User: The target is a YwbE family protein, or possibly one domain of it, with this sequence: MGPERQATTRSAIKAGITVDVVQKQDQRSGTLTRGVVSAILTNSATHPHGIKVRLTDGRVGRVQAIINTGADAGQKS

The starting binder is an antibody Fv: VH: EVKLDETGGGLVQPGRPMKLSCVASGFSLSLLWMNWVRQSPEKGLEWVAQITPWSAGGETYYSDSVKGRFTISRDDSKSSVYLQMNNLRVEDMGIYYCTGQYSDIEYWGQGTSVTVSS VL: DVVMTQTPLSLPVSLGDQASISCRSSQSLLHSGGFNLLRWYLQKPGQSPKVLIYKASNRDSGVPDRFSGSGSGTDFTLKISRVEAEDLGVYFCSQTLQLPITFGGGTKLEIK

Predicted structure:
């Protein structure tokens, strides 16, 4: 599953994983917030704008990437 | 090798259209905020348009100087971003750069020249 | 719109000199996350701009440590501790906190 599909598919995301999210205030700047998922807020199986999550520090955003070792934005998928 | 390549520039008369293309090689642009930025001696570097990744809504934004005349679009399956420029004016001339950003990483193409002259 | 003002417009130097370039913004560039959305670029003749510094003070990959960025809010500085020939060109600052993205007018670093 490609990185963009992982960000928009609820089943690819679970509490305890590290993600990059975009908060509502950052949608135009593209500023990303990295954190650990505490809750998944999107109820549907997919969302075209990214799965909405709450991070452990309370911030809320839509997932843009799941962070794991060896994966970066801009690399071939 | 990782790069952005702009094409489609050239000489155009005022009032006429032109379409620019930007192709990514060696990486996927699907997660990137994509922009067009132009450069001229008179105005320096000037942001023109942005399209967000589809995962962030695919929203488009335009500078006031081009709003209503220019359209940015993307086709991630072709690793491409486009700028359709309608009703070109002399003040639109310059070098047009395609840029892409994800997090702290930013890519710039080498630019394509647009000359608007009667 | 956020206006970006660079000084000086031209900075003649000898090789080995320290150089300092100022960038001021008409509004604070401080993000709610505690960092400033200010970038520095170098454009060499015939080339596109290349990123040197992001978030005001972080060097991009491969940028020599003689380049340093500092500042917060509305006042930012790029310093080059020992200018080399490869450093010559036009330096730009930019803000990405809000659209439109805006750029400084440039500072030409050249041999006196």

Where does it sit on the target?

Expert: The site spans helices, strands and loops, including the target's Q25 to L32 stretch along with E4, D20, V22, G50 and Q64. VH reaches across these, while VL meets Q25, D26, R28 and T31. Numbering is sequential along each chain and follows no antibody scheme. All structures and effects on binding here are computed with a model rather than measured.

User: What does G to Q at position 57 of VH do?

Expert: This CDR-H2 glycine only grazes target H49. The mutant is expected to leave affinity about the same, so the starting design remains the template, meaning the best design so far. Glutamine rests against H49 and VH W54 gains contact with target E4 and T8, but the added contacts bring no clear benefit.

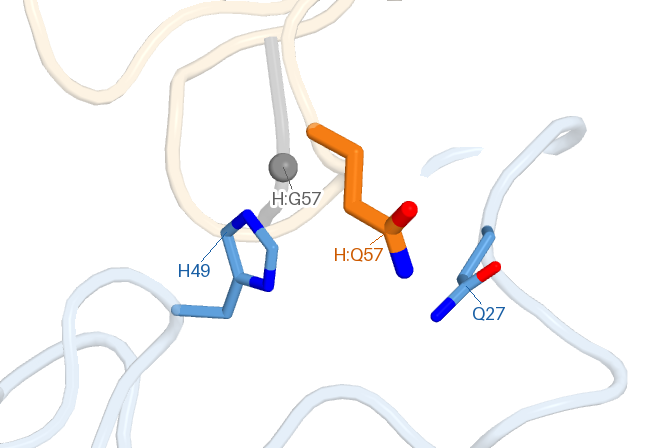
G to Q at VH position 57 beside target Q27 and H49, with the old side chain gray, the new one orange and target residues blue. Here and below, any dashes link polar atoms that lie close in one sampled model; some don't hold up in repeat predictions, and the text doesn't count them.

User: And S to I at position 55 of VH?

Expert: The serine, also in CDR-H2, hydrogen bonds to target Q64 and, backbone to backbone, to G50. This mutation is expected to enhance affinity, and it enters the template. Isoleucine gives up those bonds but nestles among target E4, T8, H49, G50 and Q64, so broader packing probably outweighs the loss.

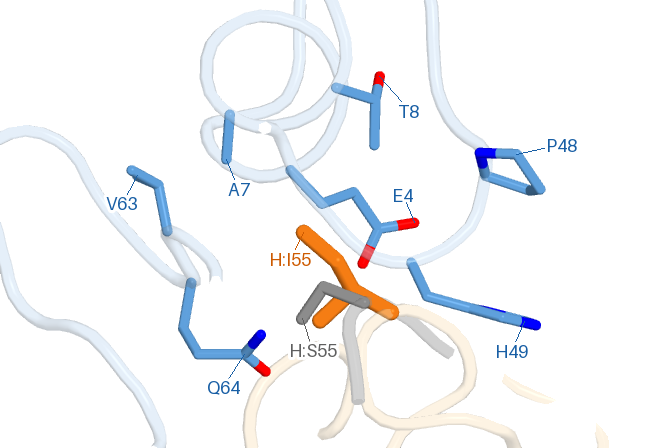
S to I at VH position 55, with target E4, T8, H49 and Q64.

User: What about T to N at position 96 of VL?

Expert: The CDR-L3 threonine just brushes target S29. No real change in affinity is expected, and the template stands. Asparagine lies against S29 and hydrogen bonds to its backbone, perhaps only replacing bonds to water.

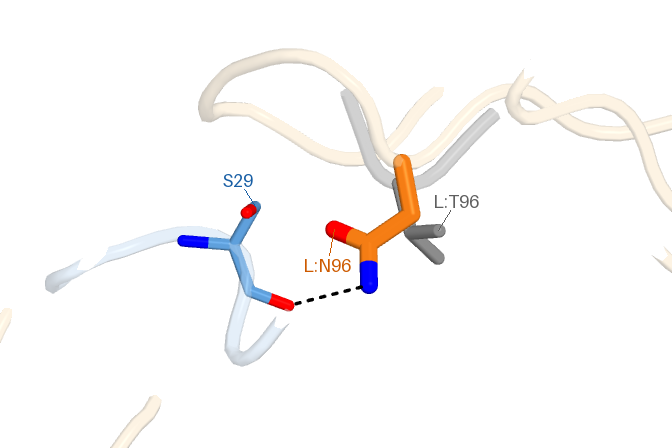
T to N at VL position 96, next to target S29.

User: Suppose VL takes both S to G at position 32 and K to L at position 55.

Expert: S32 in CDR-L1 hydrogen bonds to target Q25, and K55 in CDR-L2 hardly reaches target Q75. Together the mutations are expected to reduce affinity sharply, so neither is kept. The mutant has no reliably predicted placement, which leaves the cause, and each mutation's share, unknown.

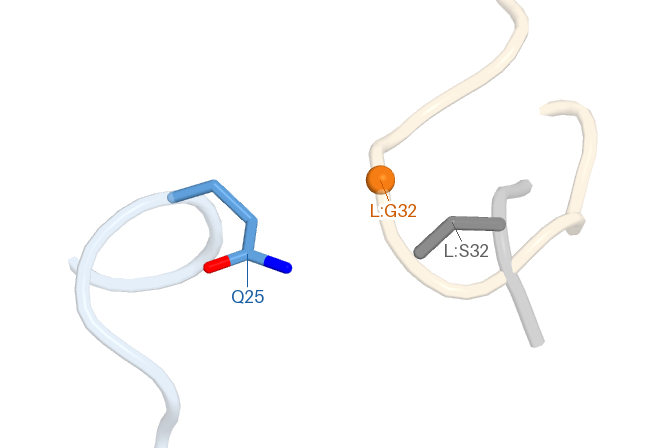
S to G at VL position 32, next to target Q25.

User: How does I to D at position 105 of VH fare?

Expert: This CDR-H3 isoleucine leans on target G74. Affinity is expected to hold steady, and the template keeps isoleucine. Aspartate finds no lasting partner on the target, suggesting that the G74 contact contributes little.

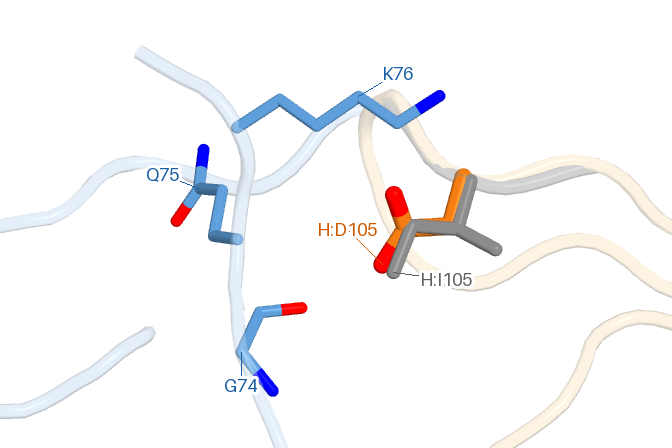
I to D at VH position 105, near target G74, Q75 and K76.

User: What happens with G to Y at position 57 of VH?

Expert: The template's glycine still lies at the edge of target H49. Tyrosine is expected to reduce affinity and is not adopted. No dependable arrangement of the complex emerges, though a rigid ring may be harder to accommodate here than flexible glutamine.

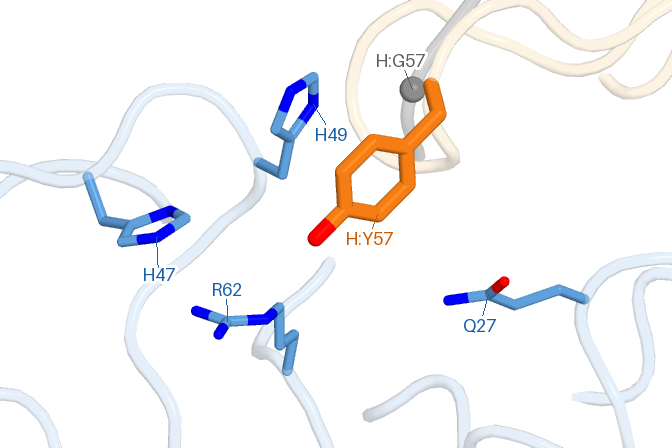
G to Y at VH position 57, with target Q27, H47, H49 and R62.

User: And G to V at that position?

Expert: Replacing the same lightly contacting glycine with valine is expected to reduce affinity, so glycine stays. Valine meets target H49, but VH I55 loses H49 and G50, and VH S103 loses target L32. Branching close to the backbone may shift the loop in a way that glycine and glutamine avoid.

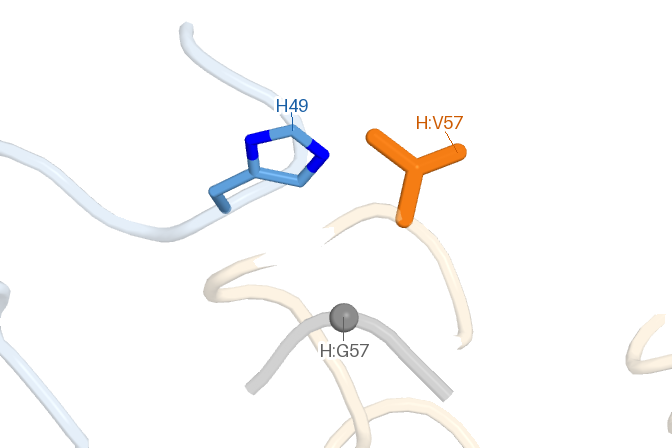
G to V at VH position 57, beside target H49.

User: What does H to N at position 31 of VL do?

Expert: This CDR-L1 histidine hydrogen bonds to target D26 and sits against both D26 and T31. A large reduction in affinity is expected, and the template is unchanged. The mutant's contacts cannot be modelled with confidence. Asparagine can hydrogen bond too, so the ring's reach and flat surface may be what matter.

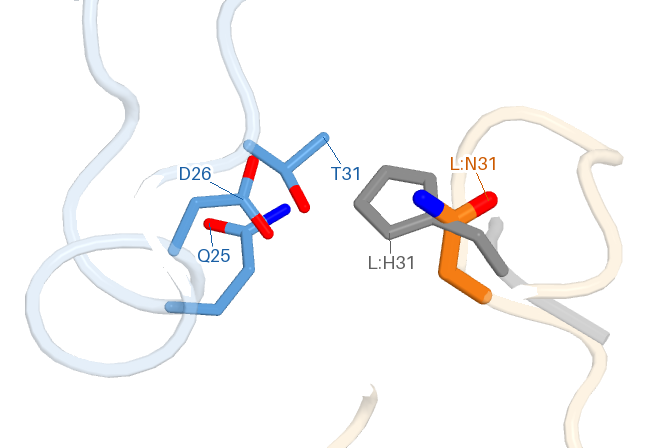
H to N at VL position 31, with target Q25, D26 and T31.

User: How about Y to N at position 102 of VH, with F to Y at position 35 of VL?

Expert: Y102 in CDR-H3 hydrogen bonds to target D20 and covers L32, while F35 in CDR-L1 rests on target T31. The pair is expected to reduce affinity and is dropped. Asparagine keeps the L32 contact but loses the D20 bond, and the new VL tyrosine leaves T31 and only skims target L32. Either loss could outweigh the hydrogen bonds gained elsewhere.

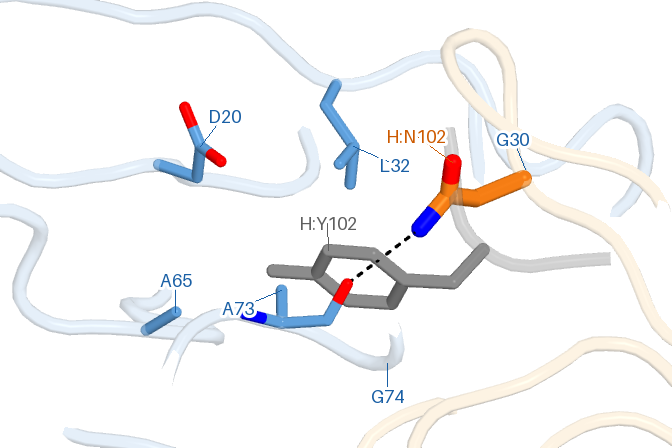
Y to N at VH position 102, with target D20, G30, L32 and A65.

User: What about E to Q at position 106 of VH?

Expert: This CDR-H3 glutamate has no stable contact with the target. The mutation is expected to enhance affinity greatly, and it joins I55 in the template. Glutamine makes no stable contact either, and a few contacts elsewhere disappear, so contacts do not explain the gain. Removing a negative charge might improve the electrostatics or the loop's shape.

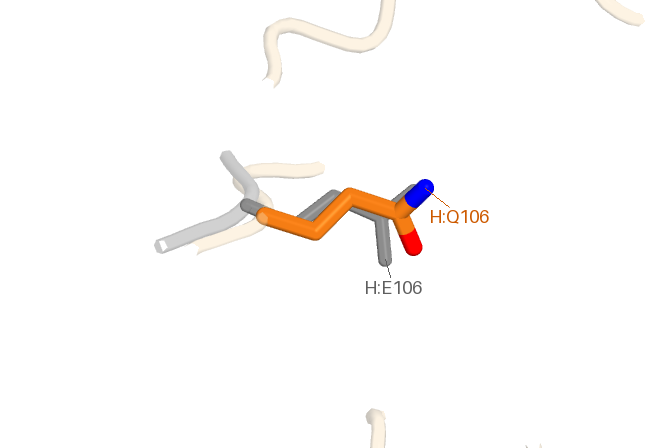
E to Q at VH position 106, with no target residue close enough to draw.

User: Suppose VH takes G to L at position 57 and Y to I at position 102.

Expert: The glycine grazes target H49, and the tyrosine engages target D20 and L32. This mutant is expected to reduce affinity steeply and is set aside. Its position on the target is uncertain. Isoleucine's side chain cannot hydrogen bond to D20, and leucine may crowd CDR-H2, but the effects cannot be separated.

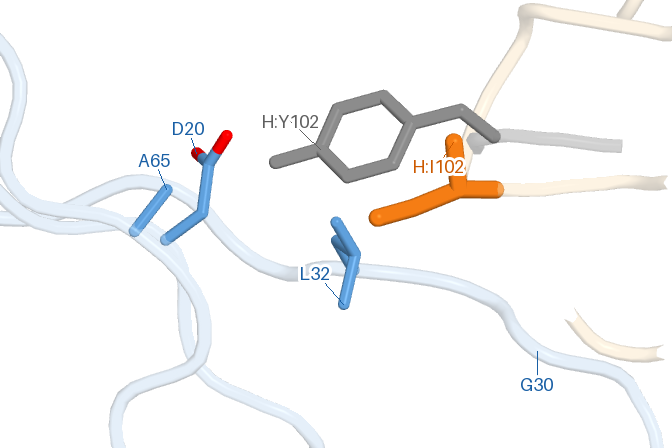
Y to I at VH position 102, with target D20, G30, L32 and A65.

User: What happens with W to N at position 33 of VH?

Expert: This CDR-H1 tryptophan spreads over target V22, G30 and L32 and hydrogen bonds to the backbone of Q27. Asparagine is expected to reduce affinity severely, so tryptophan remains. There is no trustworthy model of the new contacts, but a small polar side chain probably cannot cover this largely nonpolar patch.

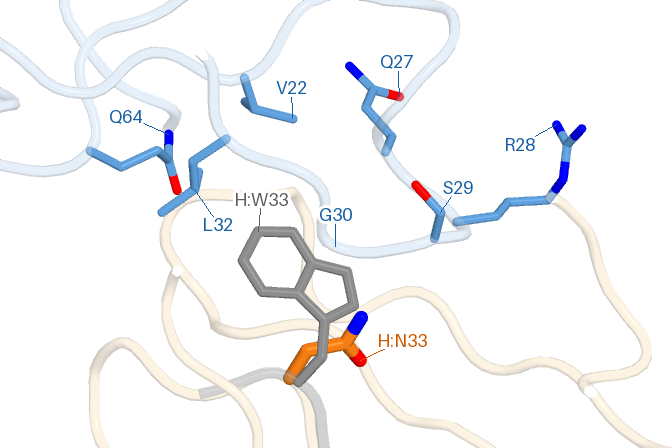
W to N at VH position 33, with target V22, Q27, G30 and L32.

User: And W to I at the same position?

Expert: The tryptophan being replaced holds that same patch and the Q27 backbone. Here too the expected reduction in affinity is large, and the template stands. Isoleucine scarcely reaches target G30, and VH Q50 loses its bond to the backbone of target R28. Hydrophobicity alone seems insufficient without the indole's breadth and hydrogen bond donor.

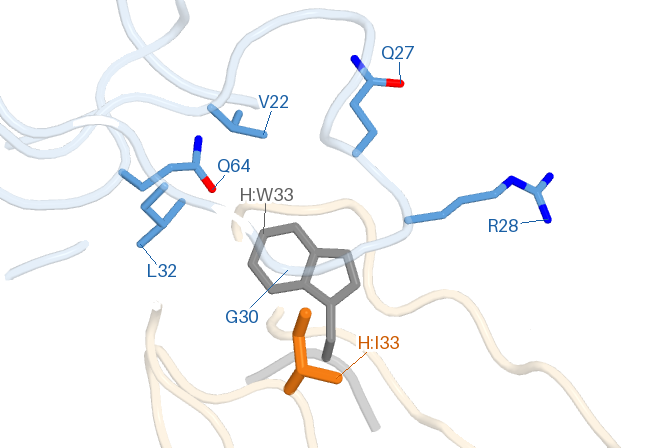
W to I at VH position 33, with target V22, Q27, R28, G30 and L32.

User: What about T to L at position 52 and I to P at position 55, both in VH?

Expert: In CDR-H2, T52 lightly touches target Q27, and I55 lies against target T8, H49, G50 and Q64. The combination is expected to enhance affinity, and both mutations enter the template. Leucine settles onto Q27. Proline contacts target E4, A7 and Q64, and its backbone hydrogen bonds to G50 and Q64. The backbone of VH A56 also bonds to Q64, while VL S32 loses its bond to target Q25. The loop may now combine packing with backbone bonding, though neither mutation can be credited alone.

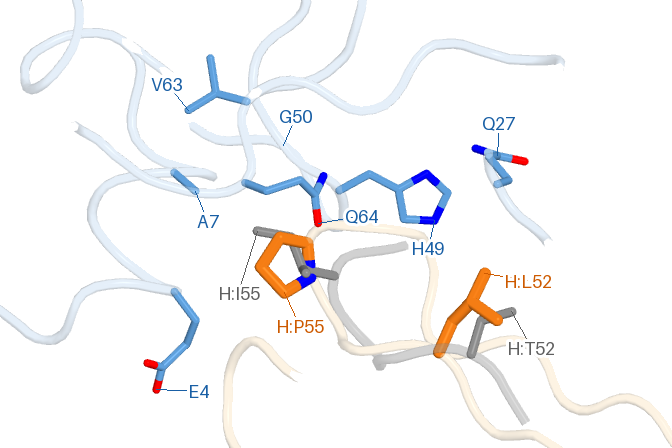
T to L at VH position 52 and I to P at VH position 55, with target E4, A7, Q27, G50 and Q64.

User: How does W to R at position 54 of VH fare?

Expert: This CDR-H2 tryptophan skims target P48 and H49. Expected affinity is essentially unchanged, so the template keeps it. Arginine brushes more target residues, including E4, R5 and T8, but engages none firmly, which may be why it adds little.

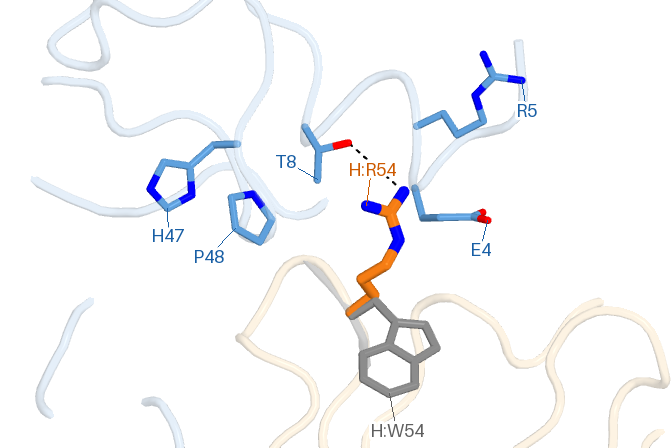
W to R at VH position 54, with target E4, R5, T8, H47 and P48.

User: And Y to F at position 107 of VH?

Expert: The CDR-H3 tyrosine makes no persistent target contact. The mutation is expected to be neutral for affinity and is not carried forward. Phenylalanine finds no steady partner either, so the hydroxyl appears dispensable.

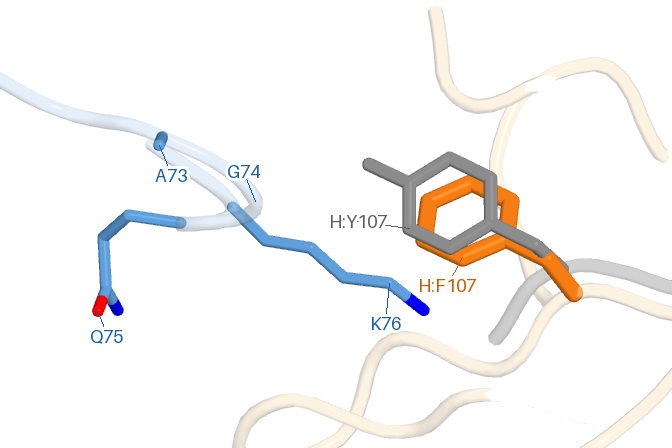
Y to F at VH position 107, near target A73, G74, Q75 and K76.

User: Which design is best overall, and what does this target want?

Expert: The best design carries three VH mutations: T to L at position 52, S to P at position 55 and E to Q at position 106. Together they are expected to enhance affinity greatly over the start, and the interface is confidently predicted.

Its sequence is: VH: EVKLDETGGGLVQPGRPMKLSCVASGFSLSLLWMNWVRQSPEKGLEWVAQILPWPAGGETYYSDSVKGRFTISRDDSKSSVYLQMNNLRVEDMGIYYCTGQYSDIQYWGQGTSVTVSS VL: DVVMTQTPLSLPVSLGDQASISCRSSQSLLHSGGFNLLRWYLQKPGQSPKVLIYKASNRDSGVPDRFSGSGSGTDFTLKISRVEAEDLGVYFCSQTLQLPITFGGGTKLEIK

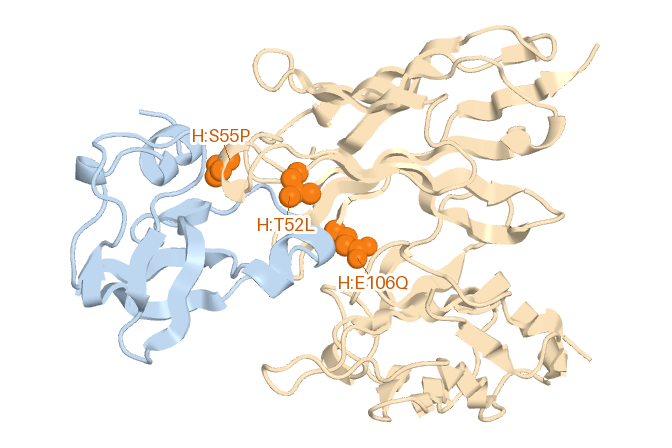
The whole final complex, with the target pale blue, the binder pale orange and side chains that differ from the start as orange spheres.

The predictions favor ring side chains that both pack and hydrogen bond: tryptophan at VH 33 over target V22, G30 and L32, and histidine at VL 31 against target D26 and T31. Tyrosine at VH 102 appears to serve target D20 and L32 similarly, though it changes only in double mutants. In CDR-H2 they favor nonpolar packing near target Q64 from VH 55, best as proline paired with leucine at VH 52. At VH 106 they strongly prefer neutral glutamine to glutamate.

They argue against shrinking those ring side chains, against valine or tyrosine at VH 57, and against combining glycine at VL 32 with leucine at VL 55. Extra contacts alone, such as those from glutamine at VH 57 or asparagine at VL 96, need not enhance predicted affinity.